# An antibody Fv against ferrous iron transport protein A

The target, ferrous iron transport protein A from Fervidicoccus: MKKLSEVAEGELVNVIEINGGDGLKQKLFRLGIMPGTEIKVIRNSIGPIIAEVRGVQIAIGRGMASKIIVIEKESFKKGMGDSKDYLSR

The starting Fv: VH: EVQLVESGGGVVQPGGSLRLSCVASGFSFRRYMFNWVRQAPGKGLEWVAFVSFSGRMKYYAESVRGRFTISRDDSKNTVFLQMDSLRPEDTAIYYCAKDPGNYESSDFNYALAHWGQGTLVTVSS VL: QSALTQPASVSGSPGQSITISCTGTSSDVGRLNYVSWYRQHPGEAPKAIIFDVSKRPSGISNRFSGSKFGNTASLTISGLQAEDEADYYCAAMSFPPFLLFGGGTKVTVL

In silico complex, binder last:
Amino acid sequence: MKKLSEVAEGELVNVIEINGGDGLKQKLFRLGIMPGTEIKVIRNSIGPIIAEVRGVQIAIGRGMASKIIVIEKESFKKGMGDSKDYLSR
Amino acid sequence: EVQLVESGGGVVQPGGSLRLSCVASGFSFRRYMFNWVRQAPGKGLEWVAFVSFSGRMKYYAESVRGRFTISRDDSKNTVFLQMDSLRPEDTAIYYCAKDPGNYESSDFNYALAHWGQGTLVTVSS
Amino acid sequence: QSALTQPASVSGSPGQSITISCTGTSSDVGRLNYVSWYRQHPGEAPKAIIFDVSKRPSGISNRFSGSKFGNTASLTISGLQAEDEADYYCAAMSFPPFLLFGGGTKVTVL
Repeated sequence: MKKLSEVAEGELVNVIEINGGDGLKQKLFRLGIMPGTEIKVIRNSIGPIIAEVRGVQIAIGRGMASKIIVIEKESFKKGMGDSKDYLSR
Repeated sequence: EVQLVESGGGVVQPGGSLRLSCVASGFSFRRYMFNWVRQAPGKGLEWVAFVSFSGRMKYYAESVRGRFTISRDDSKNTVFLQMDSLRPEDTAIYYCAKDPGNYESSDFNYALAHWGQGTLVTVSS
Repeated sequence: QSALTQPASVSGSPGQSITISCTGTSSDVGRLNYVSWYRQHPGEAPKAIIFDVSKRPSGISNRFSGSKFGNTASLTISGLQAEDEADYYCAAMSFPPFLLFGGGTKVTVL
């Protein structure tokens, strides 16, 4: 697990936890960022993190990004398909 | 096979307490988030509580805030709902449900893909 | 906060299509694509049939489709069959609470 601020450009991650107060969590929830959210890191160099969340690009300040705990998605790095990730009945 | 099995329901008097358990099998428990959802007799579904992957983020419906506590124990593959100060309006079938695990680029983990059979809680005098 | 609004009942004849509406606000249904639908047969636990507005879990017939326009999501059941007779619930992400369910719609197959 790592901070969103530490994720390389072009990687896909899932949000595991938000390490912040209720105000930060509310702001992130309004952007659709909460535990389980998938994020694609578009740009991470100087300035805000540019991320894609459900097809919308947003800018996340580095302070906020450092409080978003994420994990790399093995399925996206390994080329896993869409519907195969859902449990069958 | 994915299974969620609730237990711990029963009949209690108002003001009493119960602890519900949801034992999970057939998947990597720590990679999922869990919810409790209840359904009063003849009524619709009501979301009750949520616990994140780590167990550190927890959210509750306003109707149960301060009375109910959700938790998880990854070593036992079990989700708990501690219910204190029970009221007659808490009478319901309580379901444990988990998300599908979002491995697709467009997906979010808030659909309740798998549900247990439910456990009945009756609060009556 | 209030439940999402669904019609209390919808009926149709075998082979027809029916649509169930789920109306929320710009803070839930209208905000993000976190809308799901659940079917519940009598005496059974709910079963997810649609997630992310329009996607079907594995094993769910393509007769079920979902859509969203503004603050209203819709579930369409085409080729209505006897086994479709059940209660149907929509849900959307809201803050707080984390999930918000609709009041449910009873589908009757005539």

Numbering is sequential along each chain. Binder residues carry a VH or VL label, and unlabelled residues are the target's. All structures and binding effects were computed rather than measured.

The site centred on a target loop bearing Met34 and Pro35, enclosed by both antibody chains. VL Phe95 lay against the neighbouring helix at Gln26 and Phe29. Salt bridges joined VH Arg56 to Glu17 and VL Asp52 to the target's Arg54.

## The Met34 loop and CDR-H3

The mutant VL S58G with VL F98Y behaved as a predicted equivalent of the starting design, which remained the running best. VL position 58 made no steady contact either way. The tyrosine lost the phenylalanine's packing against Met34 as the pose shifted, suggesting that this contact was dispensable here.

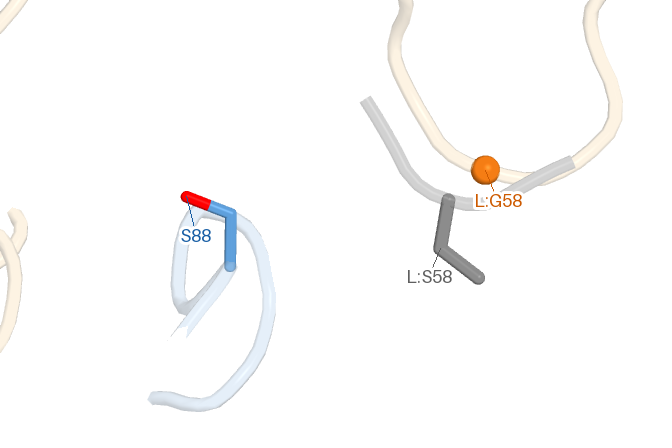
VL S58G and target Ser88, with the old side chain gray, the new orange and target residues blue. Only one of the repeated predictions is pictured each time, with dashes for its possible hydrogen bonds; some don't hold up in repeat predictions, and the text doesn't count them.

Next came VH S105Y, predicted to be a tighter binder, and it was carried forward. The serine had no steady partner, whereas the tyrosine rested against Phe76, plausibly burying aromatic surface. In the shifted pose, VH Tyr103 also reached Ile16 and Ile71.

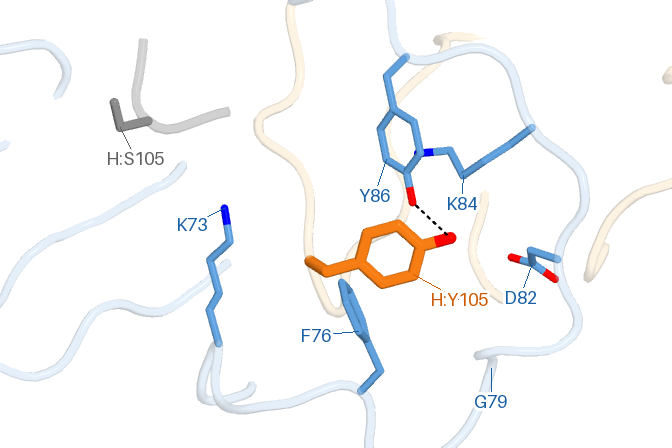
VH S105Y near Lys73, Phe76 and Tyr86, with the old binder laid onto the new pose.

Under VH Y110W with VL R31E, modelled binding was far worse, and both were discarded. Tryptophan still covered Met34 but, lacking a hydroxyl, lost the tyrosine's hydrogen bonds to Pro35 and Thr37. The glutamate replaced packing and a backbone hydrogen bond at Arg30 with a salt bridge, which apparently could not offset the combined losses.

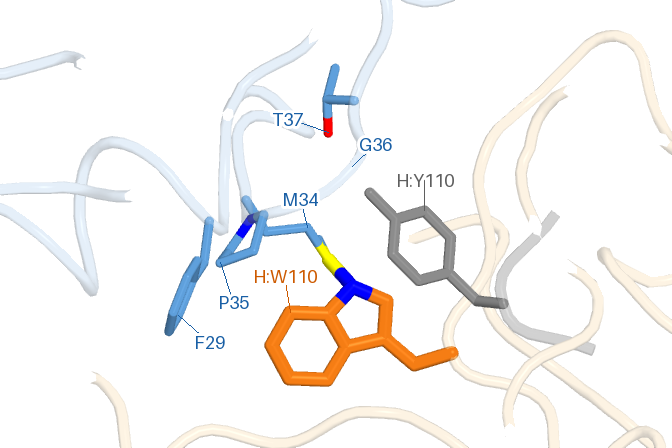
VH Y110W beside Met34, Pro35 and Thr37.

## The strands and the Phe76 helix

For VH S54R with VH N102I, the computation gave tighter binding, and both joined the running best. Each replaced a small polar residue that had only grazed the target. The arginine paired with Glu17 and reached Met1, while the isoleucine settled against Asn14, Lys73 and Phe76. Charge pairing, nonpolar burial or both could have contributed.

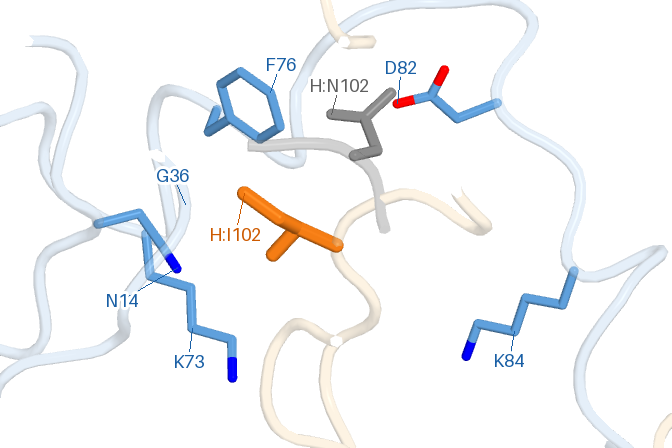
VH N102I among Asn14, Lys73 and Phe76.

Given VH S28T, VH R31G and VL N33D, predicted binding rose, and all three were kept. The threonine lost glancing contacts, the glycine gave up the arginine's hold on Phe76 and Gly79, and VH Arg54 gained Ile16. The aspartate, like the asparagine, only brushed the target's Arg54. Opposite charges may have helped there, but the contacts offered no clear explanation.

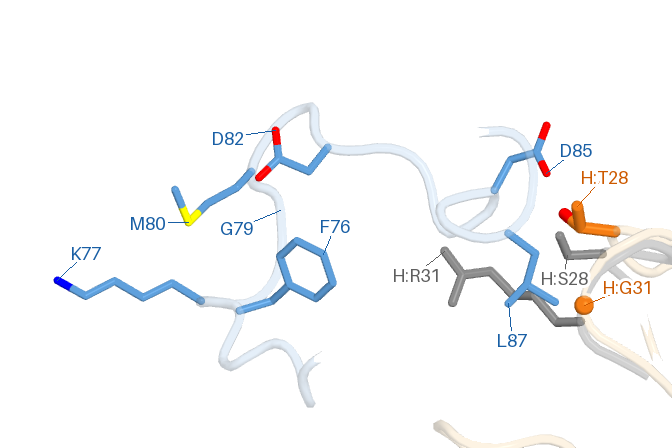
VH R31G and VH S28T near Phe76, Gly79 and Met80.

## Around Pro35 and the Phe29 helix

The mutant combining VH S52T, VH R54V and VL F98Q behaved as a compromised binder in the prediction and was set aside. Threonine still touched Pro35, but valine could not keep the Glu17 salt bridge, and glutamine lost Met34. Any of the three could have been responsible.

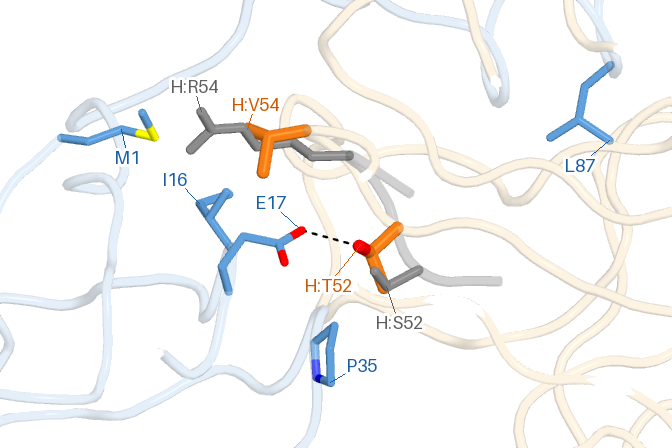
VH R54V and VH S52T near Ile16, Glu17 and Pro35.

Evaluating VH M57N with VL F98W yielded a binder expected to be tighter, and it became the running best. Asparagine surrendered the methionine's packing against Ile18, Lys25 and Phe29 but hydrogen-bonded to the Ile18 backbone. Tryptophan's larger ring spanned Pro35 as well as Met34. Both looked chemically suitable, though neither was tested alone.

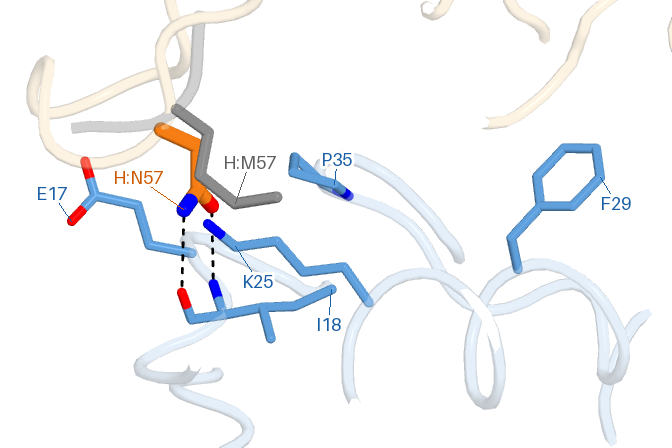
VH M57N among Glu17, Ile18, Phe29 and Pro35.

Under VH I102L with VL F95S, computed binding was far worse, so neither stayed. Leucine retained Asn14 and Phe76, but its backbone no longer hydrogen-bonded to Lys73. Serine kept Phe29 while losing the ring's contacts with Lys25 and Gln26, probably leaving that helix poorly covered.

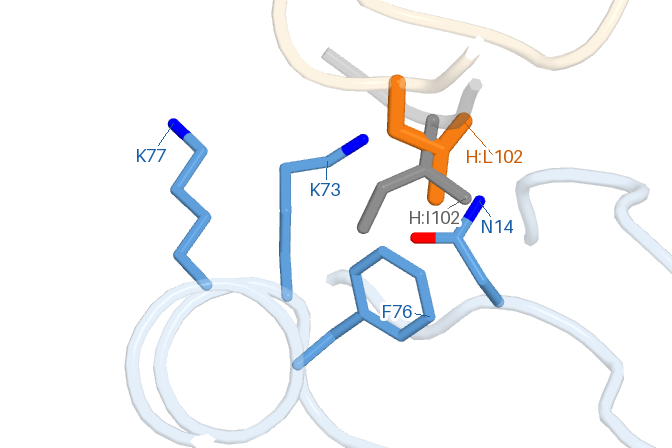
VH I102L beside Asn14, Lys73 and Phe76.

For VH S52V alone, much weaker binding was computed, and serine stayed. Both residues touched Pro35, but with valine, VH Asn57 lost Pro35 and VH Tyr110 lost its hydrogen bond to Met34. A branched side chain may have crowded this spot, which would also fit the earlier threonine mutant.

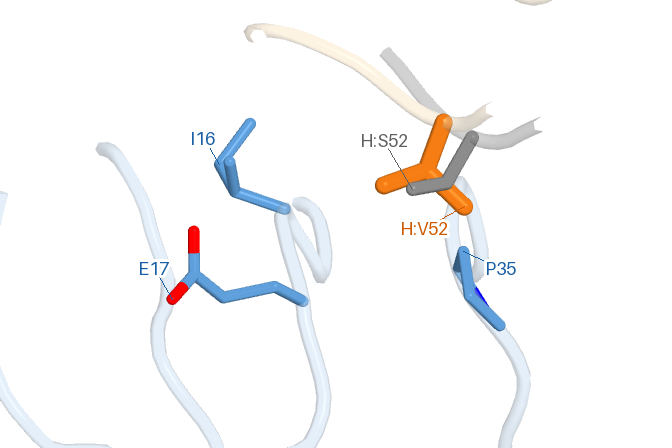
VH S52V near Ile16, Glu17 and Pro35.

Given VH G55R, predicted binding dropped, and the mutation was rejected. Glycine had made no steady contact, and arginine merely skimmed Glu17. The contacts explained little, although the loop may have needed glycine's backbone freedom.

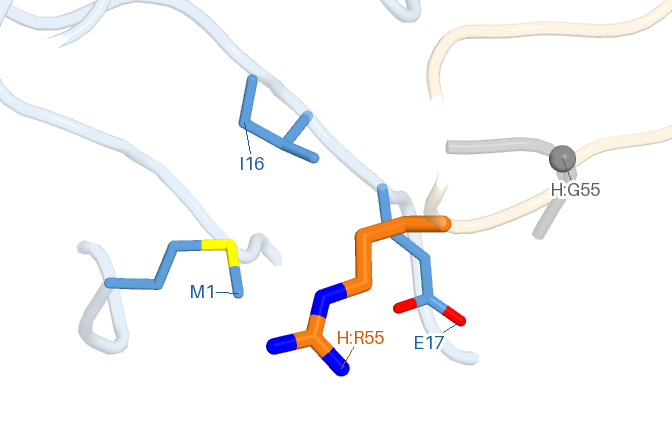
VH G55R near Met1, Ile16 and Glu17, with the old binder laid onto the new pose.

## The VL loops and CDR-H3

The mutant VL L32G was modelled as a poorer binder and was not retained. Leucine had lain against Phe29 and Gly32, and glycine held neither. Removing that nonpolar cover probably explained the decline.

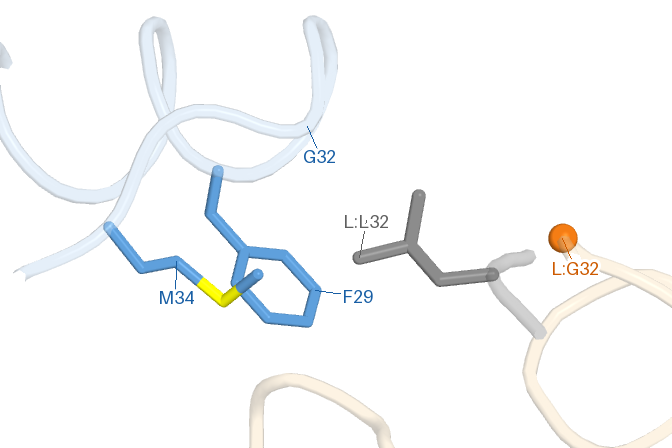
VL L32G beside Phe29, Gly32 and Met34.

With VH S106G, the binder was predicted to be about as tight as the running best, which stood unchanged. The hydrogen bond to Lys73 came from this residue's backbone and survived, so the serine side chain seemingly added little.

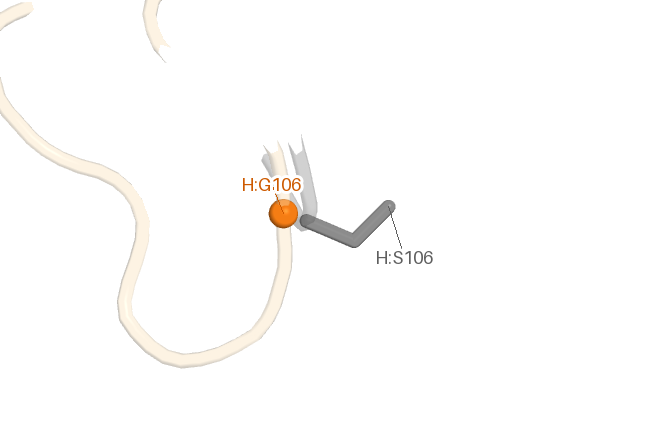
VH S106G, with no target residue close enough to be drawn.

Under VL Y34R with VL F95H, expected binding was far worse, and both were dropped. The tyrosine had contacted Met34 and the target's Arg54. Arginine lost the former and brought a like charge to the latter, presumably causing repulsion. Histidine kept Gln26 and Phe29 but lost Lys25, so it may have shared the cost.

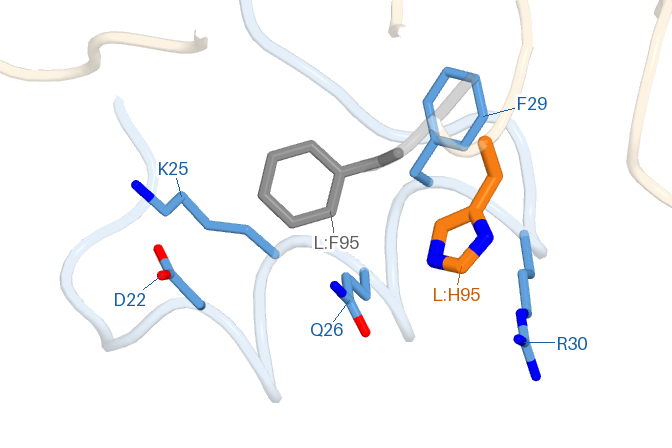
VL F95H facing Lys25, Gln26 and Phe29.

For VH T28A with VH Y103W, computed binding was essentially unaltered, and neither was adopted. Alanine lost the threonine's packing and hydrogen bond at Met80, while tryptophan covered Lys77 and Met80 as tyrosine had. This edge seemed tolerant, unless opposing effects cancelled.

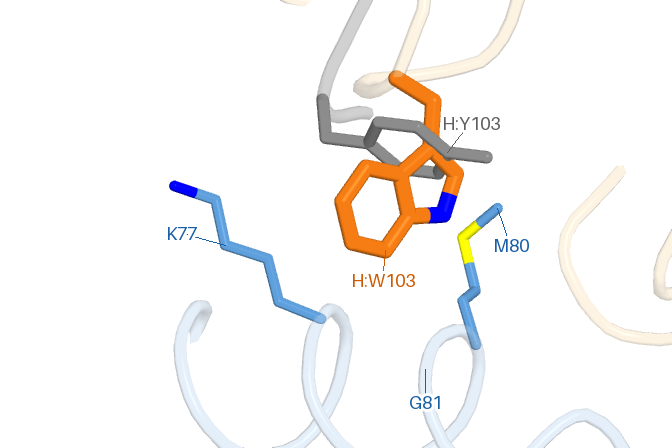
VH Y103W beside Lys77, Met80 and Gly81.

Given VH F108G with VL M93P, predicted binding fell, leaving the running best in place. Glycine lost the ring's contact with Gly36, and proline lost a faint touch on Met34. VH Tyr110 also shed contacts, and the target's Arg54 switched its salt bridge from VL Asp52 to VH Asp107. Either mutation might have disturbed the surrounding loops.

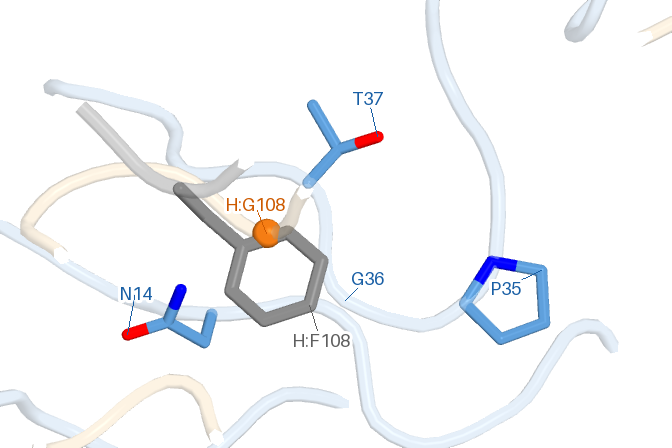
VH F108G near Pro35, Gly36 and Thr37.

## The whole interface

The overall best carried VH S28T, R31G, S54R, M57N, N102I and S105Y, with VL N33D and F98W. It was predicted to bind far better than the start, with a confidently modelled interface.

Its sequence: VH: EVQLVESGGGVVQPGGSLRLSCVASGFTFRGYMFNWVRQAPGKGLEWVAFVSFRGRNKYYAESVRGRFTISRDDSKNTVFLQMDSLRPEDTAIYYCAKDPGIYEYSDFNYALAHWGQGTLVTVSS VL: QSALTQPASVSGSPGQSITISCTGTSSDVGRLDYVSWYRQHPGEAPKAIIFDVSKRPSGISNRFSGSKFGNTASLTISGLQAEDEADYYCAAMSFPPWLLFGGGTKVTVL

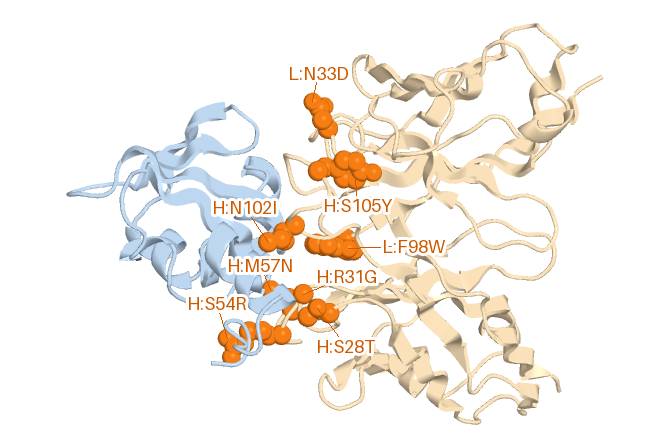
The final complex, with the target pale blue, the binder pale orange and side chains that differ from the start as orange spheres.

So what did this target want? At Met34 and Pro35, the predictions favored aromatic cover from VL Tyr34, VL Trp98 and the hydrogen-bonding VH Tyr110, alongside a small VH Ser52. They favored nonpolar bulk against the helices, from VL Leu32 and VL Phe95 at Phe29 and VH Ile102 at Phe76. Tyrosine at VH 105 helped when introduced, although its direct contact did not persist.

The favored polar arrangement placed VH Arg54 and VH Arg56 around the Glu17 strand, VH Asn57 at the Ile18 backbone, and acidic VL residues near the target's Arg54. The predictions argued against branching at VH 52, arginine at VH 55 and glycine at VL 32. Less certainly, since those mutations came in pairs, they also disfavored positive charge at VL 34 and replacing VL Phe95, VH Phe108 or VH Tyr110.